The difficulty at this site is charge. A helix, a polar loop and a strand present several glutamates with only a few hydrophobic side chains among them, so an antibody has to cover nonpolar surface without leaving carboxylates and amides buried and unpaired. The target is a phage associated protein from Neisseriaceae, possibly just one domain of it.

Target sequence: MAKQAIAIKHEIEDESTGAVAAYHVIEYVSIDYKYGSATATLNGYVSKKTYEAGRNPLCSHSVTVNALPEDGEVSRAWLYGKAVEQENGQSVFSGAELVEA

Starting antibody Fv: VH: DVQLQESGPSLVKPSQTLSLTCSVTGDSVSKKFWSWIRKFPGNRLEYMGYVQYAEFIFYNPSLKSRISITRDTSKNQYYLDLNSVTTEDTATYYCANFLLEYWGQGTLVTVSA VL: DIVLTQSPATLSVTPGNSVSLSCRASQSINNALHWYQQKSHESPRLLIKYASQLVSGIPSRFRGRGRGTRFRLSINSVETEDFGMYFCQQHYKRPRTFGGGTKLEIK

Predicted structure:
């Protein structure tokens, strides 16, 4: 059974508060079928524990993928992989660790 | 500390497959993307590709039909296979993390009859 | 592919003097330009990421600047340990590409 990505582990200091978010979860996705893109909003939490306890996120970051999967199915696992795979130098998640379950 | 170490043969004959191993300590092969790079005589660097799992693999188009990058997460290792080598594939081969922040020491592979 | 053109190919400098190395991209790469130093028989060492961010542990005499297509690496008061090859590398578009390098050597 292959594991799937469920979050991104990456420390980001929130610019407005100075607090560090370390656990990022996709909680909103918009899909543009006409132009073939998806935008994921990752909410950043202090920790996995904080997220699981239902605490508020510290910050959020968006990642836009300018492609859709061939079969048109957009999953969060696929979006986590795409967020980490970003090449453009403007993704805060490029090269970050995937959390798998 | 993240450390990467290349291993494999230093001499490969033309038409054979060049196979290298990268052993990673201090980080997880299964959870991140990992790279191969080579440096030719004359100081030209070429990015070869990266791996995570099947759908998240990139190969430089210059090598697409000959290159395979795979991993063994139980050993925390990833691998380079370059098929049908010629003397033009003689280079120092490096493994590195996705962002090229941490590099192995490099291993010179000579392709010679 | 995005071509990175480094100039000059070789820079001869007396220790204590300052130098500037150039890297030009064939198209805009925003700030996704990184600088590496490589000494003989060593692996590349990352100096500057995203055009201007000094990597932890790199001496402050190294400074990067630029955006778009034109980038520079400056070394203020070159020290003997700074001699070697310098490469720029773009992480904007696949495949990632490197410049041809600038050799910094003692005058």
């Amino acid at each position: 059974m292959a594991k799937q990505a469920i979050a991104i582990k990456h420390e980001i200091e929130d610019e407005s508060t100075g607090a560090v978010a370390a656990y990022h979860v996709i909680e909103y996705v918009s899909i543009d079928y006409k132009y073939g893109s998806a935008t994921a909003t990752l909410n950043g939490y202090v920790s996995k524990k904080t997220y699981e306890a239902g605490r508020n996120p510290l910050c959020s970051h968006s990642v836009t993928v300018n492609a859709l999967p061939e079969d048109g199915e957009v999953s969060r696992a696929w979006l986590y992989g795409k967020a980490v795979e970003q090449e453009n130098g403007q993704s805060v998640f490029s090269g970050a660790e995937l959390v798998e379950a | 500390d993240v450390q990467l170490q290349e291993s494999g043969p230093s001499l490969v004959k033309p038409s054979q497959t060049l196979s290298l191993t990268c052993s990673v300590t201090g980080d997880s092969v299964s959870k991140k993307f990992w790279s191969w790079i080579r440096k030719f005589p004359g100081n030209r660097l070429e990015y070869m590709g990266y791996v995570q799992y099947a759908e998240f693999i990139f190969y430089n188009p210059s090598l697409k039909s000959r290159i395979s990058i795979t991993r063994d997460t139980s050993k925390n290792q990833y691998y380079l296979d370059l098929n049908s080598v010629t003397t033009e594939d003689t280079a120092t081969y490096y493994c590195a993390n996705f962002l090229l922040e941490y590099w192995g020491q490099g291993t010179l592979v000579t392709v010679s009859a | 592919d995005i071509v990175l053109t480094q100039s000059p190919a070789t820079l001869s400098v007396t220790p204590g003097n300052s130098v500037s190395l150039s890297c030009r991209a064939s198209q805009s790469i925003n700030n996704a330009l990184h600088w590496y130093q490589q000494k003989s028989h060593e692996s590349p060492r990352l100096l500057i990421k995203y055009a201007s961010q000094l990597v932890s542990g790199i001496p402050s005499r190294f400074r990067g600047r630029g955006r778009g297509t034109r980038f520079r690496l400056s070394i203020n008061s070159v020290e003997t340990e700074d001699f070697g090859m310098y490469f720029c590398q773009q992480h904007y578009k696949r495949p990632r590409t490197f410049g041809g390098g600038t050799k910094l050597e003692i005058k």

All structures and binding changes here are computer predictions, with no lab measurement behind them. Numbering runs sequentially along each chain. Residues marked heavy or light belong to the antibody, and all others to the target. Each trial is compared with the parent, the best design so far.

Trial 1 changes heavy Ser30 to Ala and heavy Lys31 to Asn. The serine only grazes Glu100, while the lysine forms a salt bridge with Glu97 and a backbone hydrogen bond with Leu98. The pair is expected to hurt badly. No reliable pose emerges; losing a positive charge beside the acidic strand may contribute.

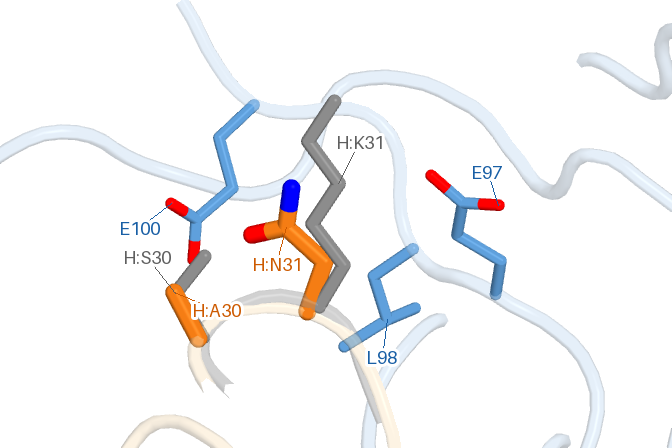
Heavy Ser30 to Ala and Lys31 to Asn near Glu97, Leu98 and Glu100, with old side chains gray, new ones orange and the target blue. The close-ups each come from a single predicted structure, whose polar contacts are dashed; only those that persist from model to model count as bonds in the text.

Trial 2 takes heavy Phe56 to Arg and light Tyr50 to Arg. The first ring lies on Trp78, Gly81 and Lys82 of the helix, the second on Gly89. This is expected to hurt greatly, and the complex cannot be placed with confidence. Even on an acidic target, arginine may be a poor substitute for a flat ring, especially beside Lys82.

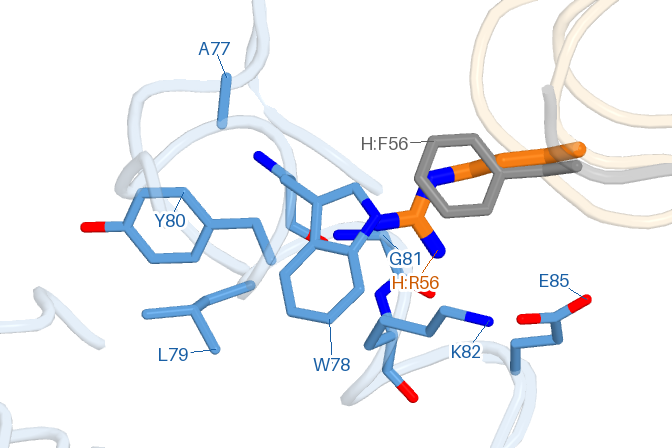
Heavy Phe56 to Arg, overlaid on the parent's pose, by Trp78, Gly81 and Lys82.

In trial 3, the mutations are heavy Phe33 to Pro, where the ring touches Val84 and Glu85, and light Arg96 to Lys, where the arginine pairs with Glu87. They are expected to help, and both enter the parent. Pro33 rests on Gly95, and Lys96 keeps the salt bridge while packing against Glu87. Heavy Phe56 gains Glu85 and heavy Phe98 gains Gln86 and Ser94, though heavy Lys31 loses its salt bridge. Removing bulk perhaps lets the neighboring rings settle closer.

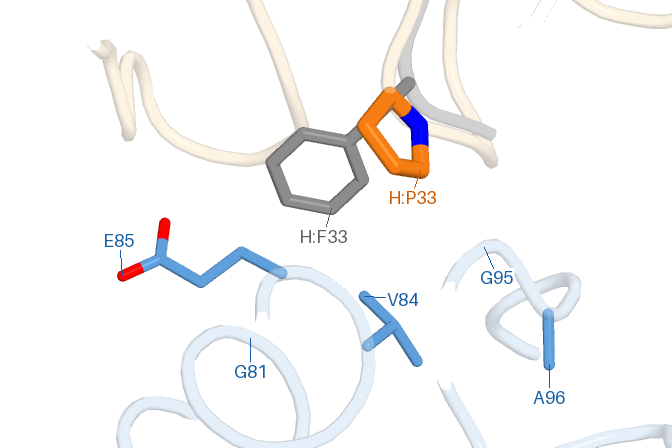
Heavy Phe33 to Pro near Val84, Glu85 and Gly95.

Trial 4 combines heavy Tyr50 to Asn, heavy Phe98 to Trp and light Tyr50 to Leu. Heavy Tyr50 hydrogen bonds to Glu85, Phe98 sits against Glu85, Gln86, Ser94 and Gly95, and light Tyr50 now hydrogen bonds to Asn88. Together the mutations are expected to hurt severely. With no dependable pose and three rings altered, the cause stays open.

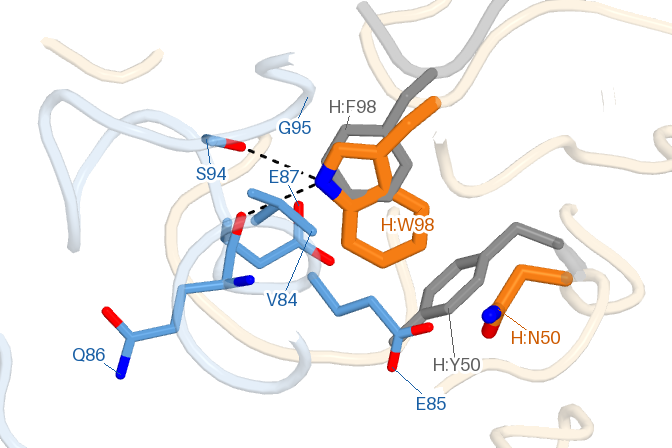
Heavy Phe98 to Trp and Tyr50 to Asn around Glu85, Gln86, Ser94 and Gly95.

Trial 5 changes heavy Phe56 to Tyr on the helix, heavy Phe98 to Met against the loop, and light Tyr50 to Met beside Asn88. The set is expected to hurt a great deal, leaving the binding mode uncertain. Flexible methionines may fail to reproduce the packing of rigid rings.

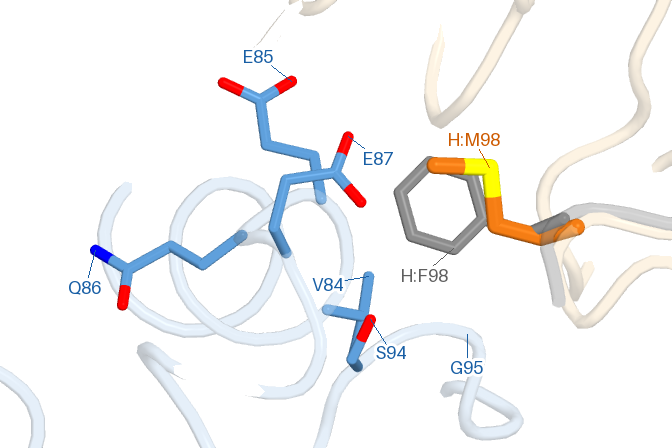
Heavy Phe98 to Met, overlaid on the parent's pose, by Glu85, Gln86, Ser94 and Gly95.

Trial 6 brings heavy Phe98 to Tyr, heavy Leu99 to Gln and light Tyr92 to Trp. Next to Phe98's loop contacts, Leu99 touches Asn88 and Ser94, while Tyr92 makes a backbone hydrogen bond to Gln90. These too are expected to hurt badly. No trustworthy structure results, so crowding by the larger side chains is only a guess.

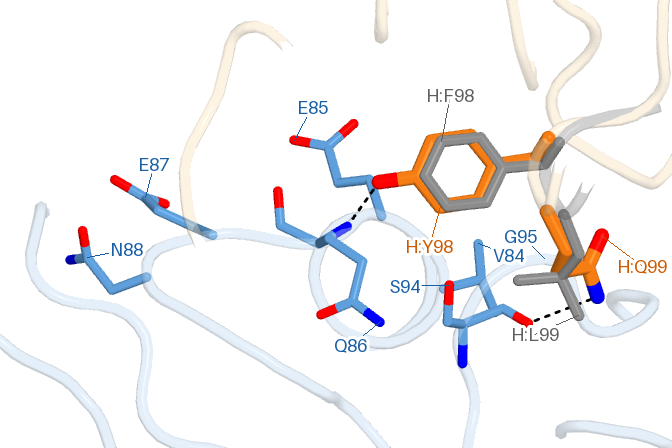
Heavy Phe98 to Tyr and Leu99 to Gln near Glu85, Asn88 and Ser94.

Trial 7 pairs heavy Tyr50 to Arg, at the Glu85 contact, with heavy Leu99 to Thr, at Asn88 and Ser94. The combination is expected to hurt sharply and yields no convincing pose. Arginine could in principle pair with Glu85, but complementary charge needs suitable geometry as well.

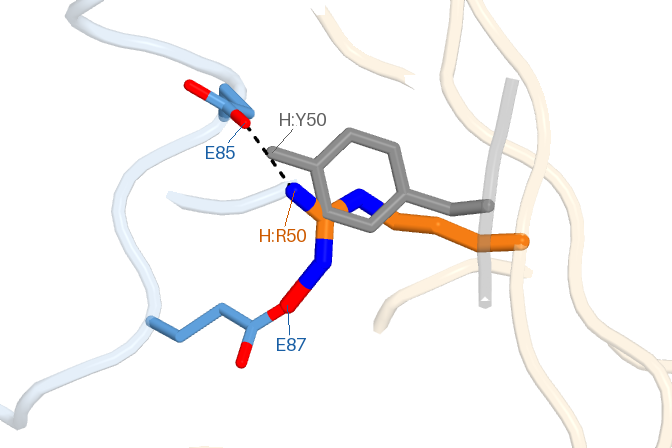
Heavy Tyr50 to Arg near Glu85 and Glu87.

Trial 8 revisits those contacts with heavy Tyr50 to Ser and heavy Leu99 to Asn. Binding is expected to stay about the same, and the parent is retained. Ser50 has no lasting contact, whereas Asn99 hydrogen bonds to Asn88 and to both side chain and backbone of Ser94. A gain at one position may offset a loss at the other.

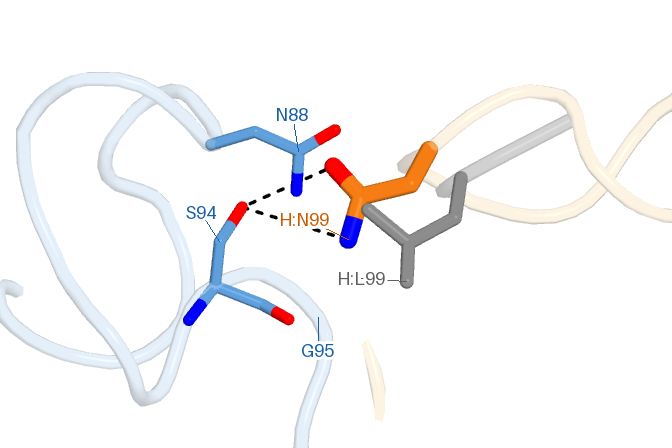
Heavy Leu99 to Asn beside Asn88, Ser94 and Gly95.

Trial 9 changes heavy Gln52 to Leu and light His91 to Ser. The glutamine touches Val84 and hydrogen bonds to the Gly81 backbone; the histidine lies against Asn88, with backbone bonds to Asn88 and Gly89. This pair is expected to help greatly and is carried forward. Leu52 makes a hydrophobic contact with Leu98, while Ser91 keeps the backbone bonds and adds a hydrogen bond to Asn88. Each plausibly matches its surroundings better, though their shares cannot be separated.

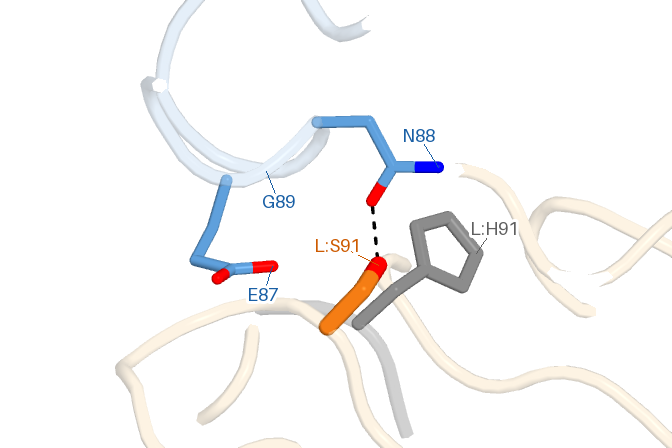
Light His91 to Ser beside Glu87, Asn88 and Gly89.

Trial 10 tries heavy Leu99 to Asn, again at Asn88 and Ser94, alongside light Gln53 to Thr and light Val55 to Glu, two positions without stable target contact. The trio is expected to help and becomes the parent. Asn99 bonds to Asn88 and Ser94, light His34 bonds to Asn88, and heavy Lys32 gains a salt bridge with Glu97. An amide suits this polar loop, but the light mutations, still out of contact, could act indirectly.

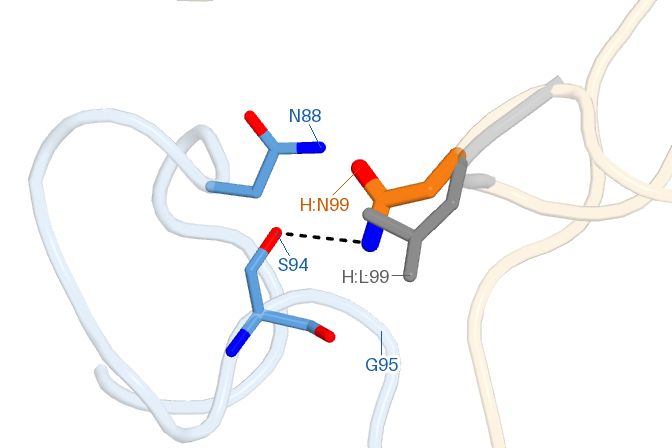
Heavy Leu99 to Asn with Asn88, Ser94 and Gly95.

Trial 11 takes heavy Lys32 to Gln at the Glu97 salt bridge, heavy Phe56 to Ser on the helix, and light Tyr50 to Val against Asn88. The result is expected to hurt. Gln32 and Val50 only brush the target, and Ser56 trades broad packing for a hydrogen bond to Glu85. Heavy Lys31 takes over the salt bridge, which apparently does not make up for the lost contacts.

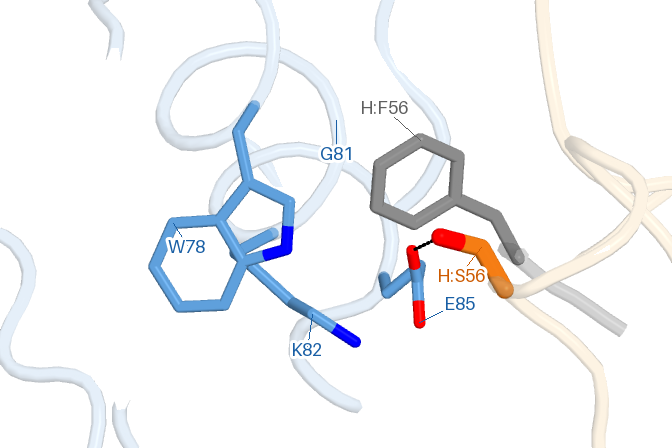
Heavy Phe56 to Ser by Trp78, Gly81, Lys82 and Glu85.

Trial 12 changes heavy Pro33 to Gly, where the proline meets Val84 and Gly95, and heavy Ile57 to Phe, where the isoleucine skims Glu85. This is expected to hurt heavily. Gly33 loses contact, Phe57 adds little, heavy Leu52 shifts from Leu98 to Val84, and the heavy Lys32 salt bridge disappears. Glycine may leave both a gap and a looser loop.

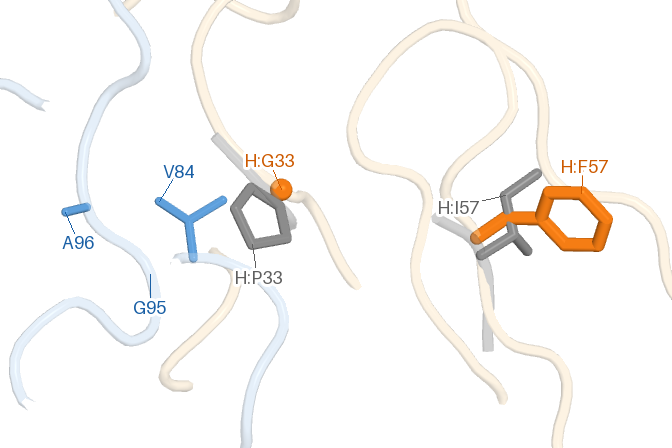
Heavy Pro33 to Gly and Ile57 to Phe near Val84, Gly95 and Ala96.

Trial 13 makes light Ser91 to Asn and light Tyr92 to Thr. The serine touches Glu87 and bonds to Asn88 and Gly89; the tyrosine holds Gln90. The pair is expected to hurt. Both replacements make only glancing contact, and light His34 lets go of Asn88, suggesting that even backbone bonds here depend on side-chain fit.

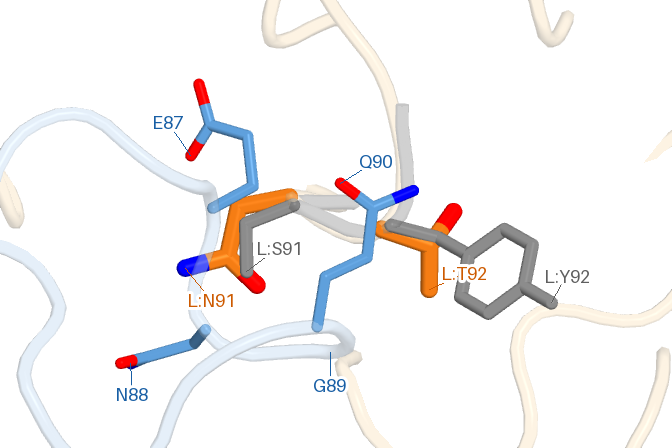
Light Ser91 to Asn and Tyr92 to Thr along Glu87, Asn88, Gly89 and Gln90.

Trial 14 couples heavy Ser30 to Asp, at the fringe by Glu100, with light Tyr50 to Ile, against Asn88. These mutations are expected to hurt. Asp30 puts a negative charge near Glu100. Ile50 still packs on Asn88, but heavy Asn99 and light His34 lose their bonds to it. Repulsion, a disturbed network, or both could be responsible.

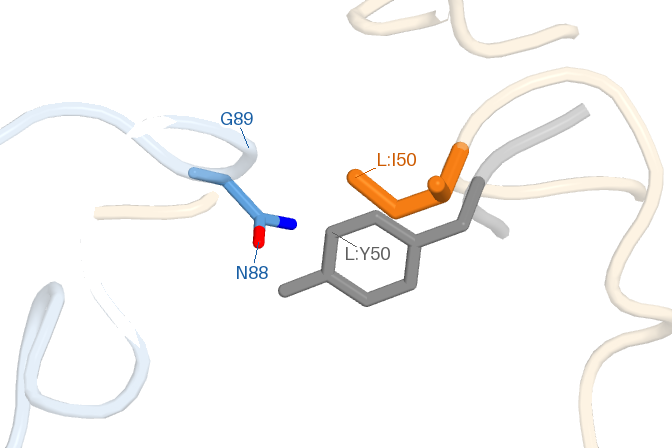
Light Tyr50 to Ile next to Asn88 and Gly89.

Trial 15 changes heavy Phe98 to Leu, where the ring spans Glu85, Gln86, Ser94 and Gly95, and light Ser91 to Tyr, where the serine bonds to Asn88 and Gly89. It is expected to hurt greatly. Leu98 on the heavy chain reaches only Glu85 and Gly95, while Tyr91 packs without the hydrogen bonds. One side chain seems too small and the other too large.

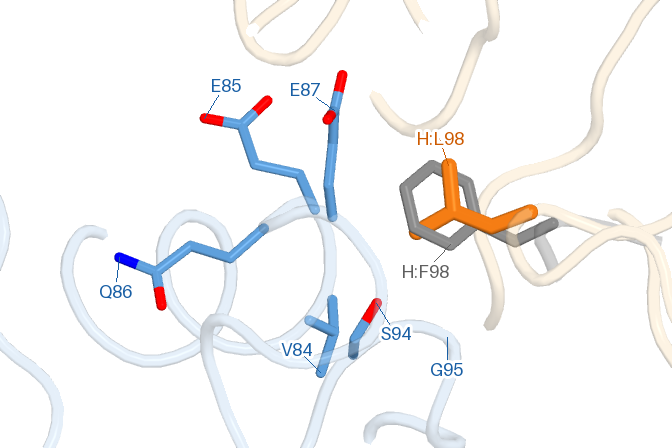
Heavy Phe98 to Leu among Glu85, Gln86, Ser94 and Gly95.

The best design comes from trial 10, with heavy Pro33, Leu52 and Asn99 and light Thr53, Glu55, Ser91 and Lys96. Its modelled interface is confident, and it is predicted to bind far better than the start.

Final sequence: VH: DVQLQESGPSLVKPSQTLSLTCSVTGDSVSKKPWSWIRKFPGNRLEYMGYVLYAEFIFYNPSLKSRISITRDTSKNQYYLDLNSVTTEDTATYYCANFNLEYWGQGTLVTVSA VL: DIVLTQSPATLSVTPGNSVSLSCRASQSINNALHWYQQKSHESPRLLIKYASTLESGIPSRFRGRGRGTRFRLSINSVETEDFGMYFCQQSYKRPKTFGGGTKLEIK

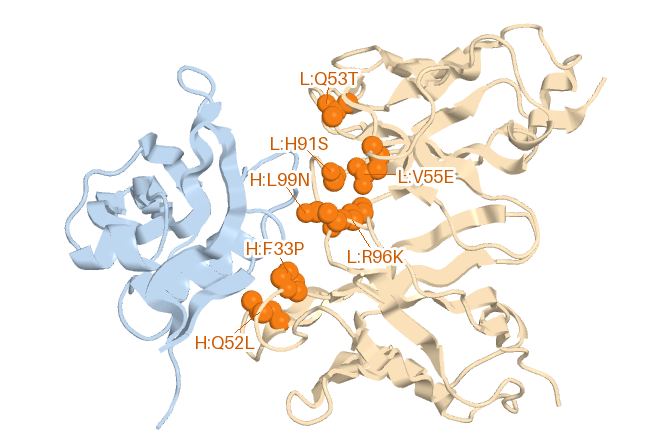
The final complex, with the target pale blue, the antibody pale orange and mutated side chains as orange spheres.

For this target, the predictions favor small polar side chains around Asn88 and Ser94, at heavy 99 and light 91, and lysines at light 96 and heavy 32 to pair with Glu87 and Glu97. They favor compact nonpolar packing from heavy Pro33 on Val84 and Gly95, and from heavy Leu52 on Leu98. Rings are best kept at heavy 56 on the helix and at heavy 98, light 50 and light 92 along the loop, with heavy Tyr50 supplying a hydrogen bond to Glu85.

The predictions disfavor swapping those rings for arginine, adding acid near Glu100, putting glycine at heavy 33 and enlarging light 91. Since every trial combines mutations, each single-position preference remains an inference.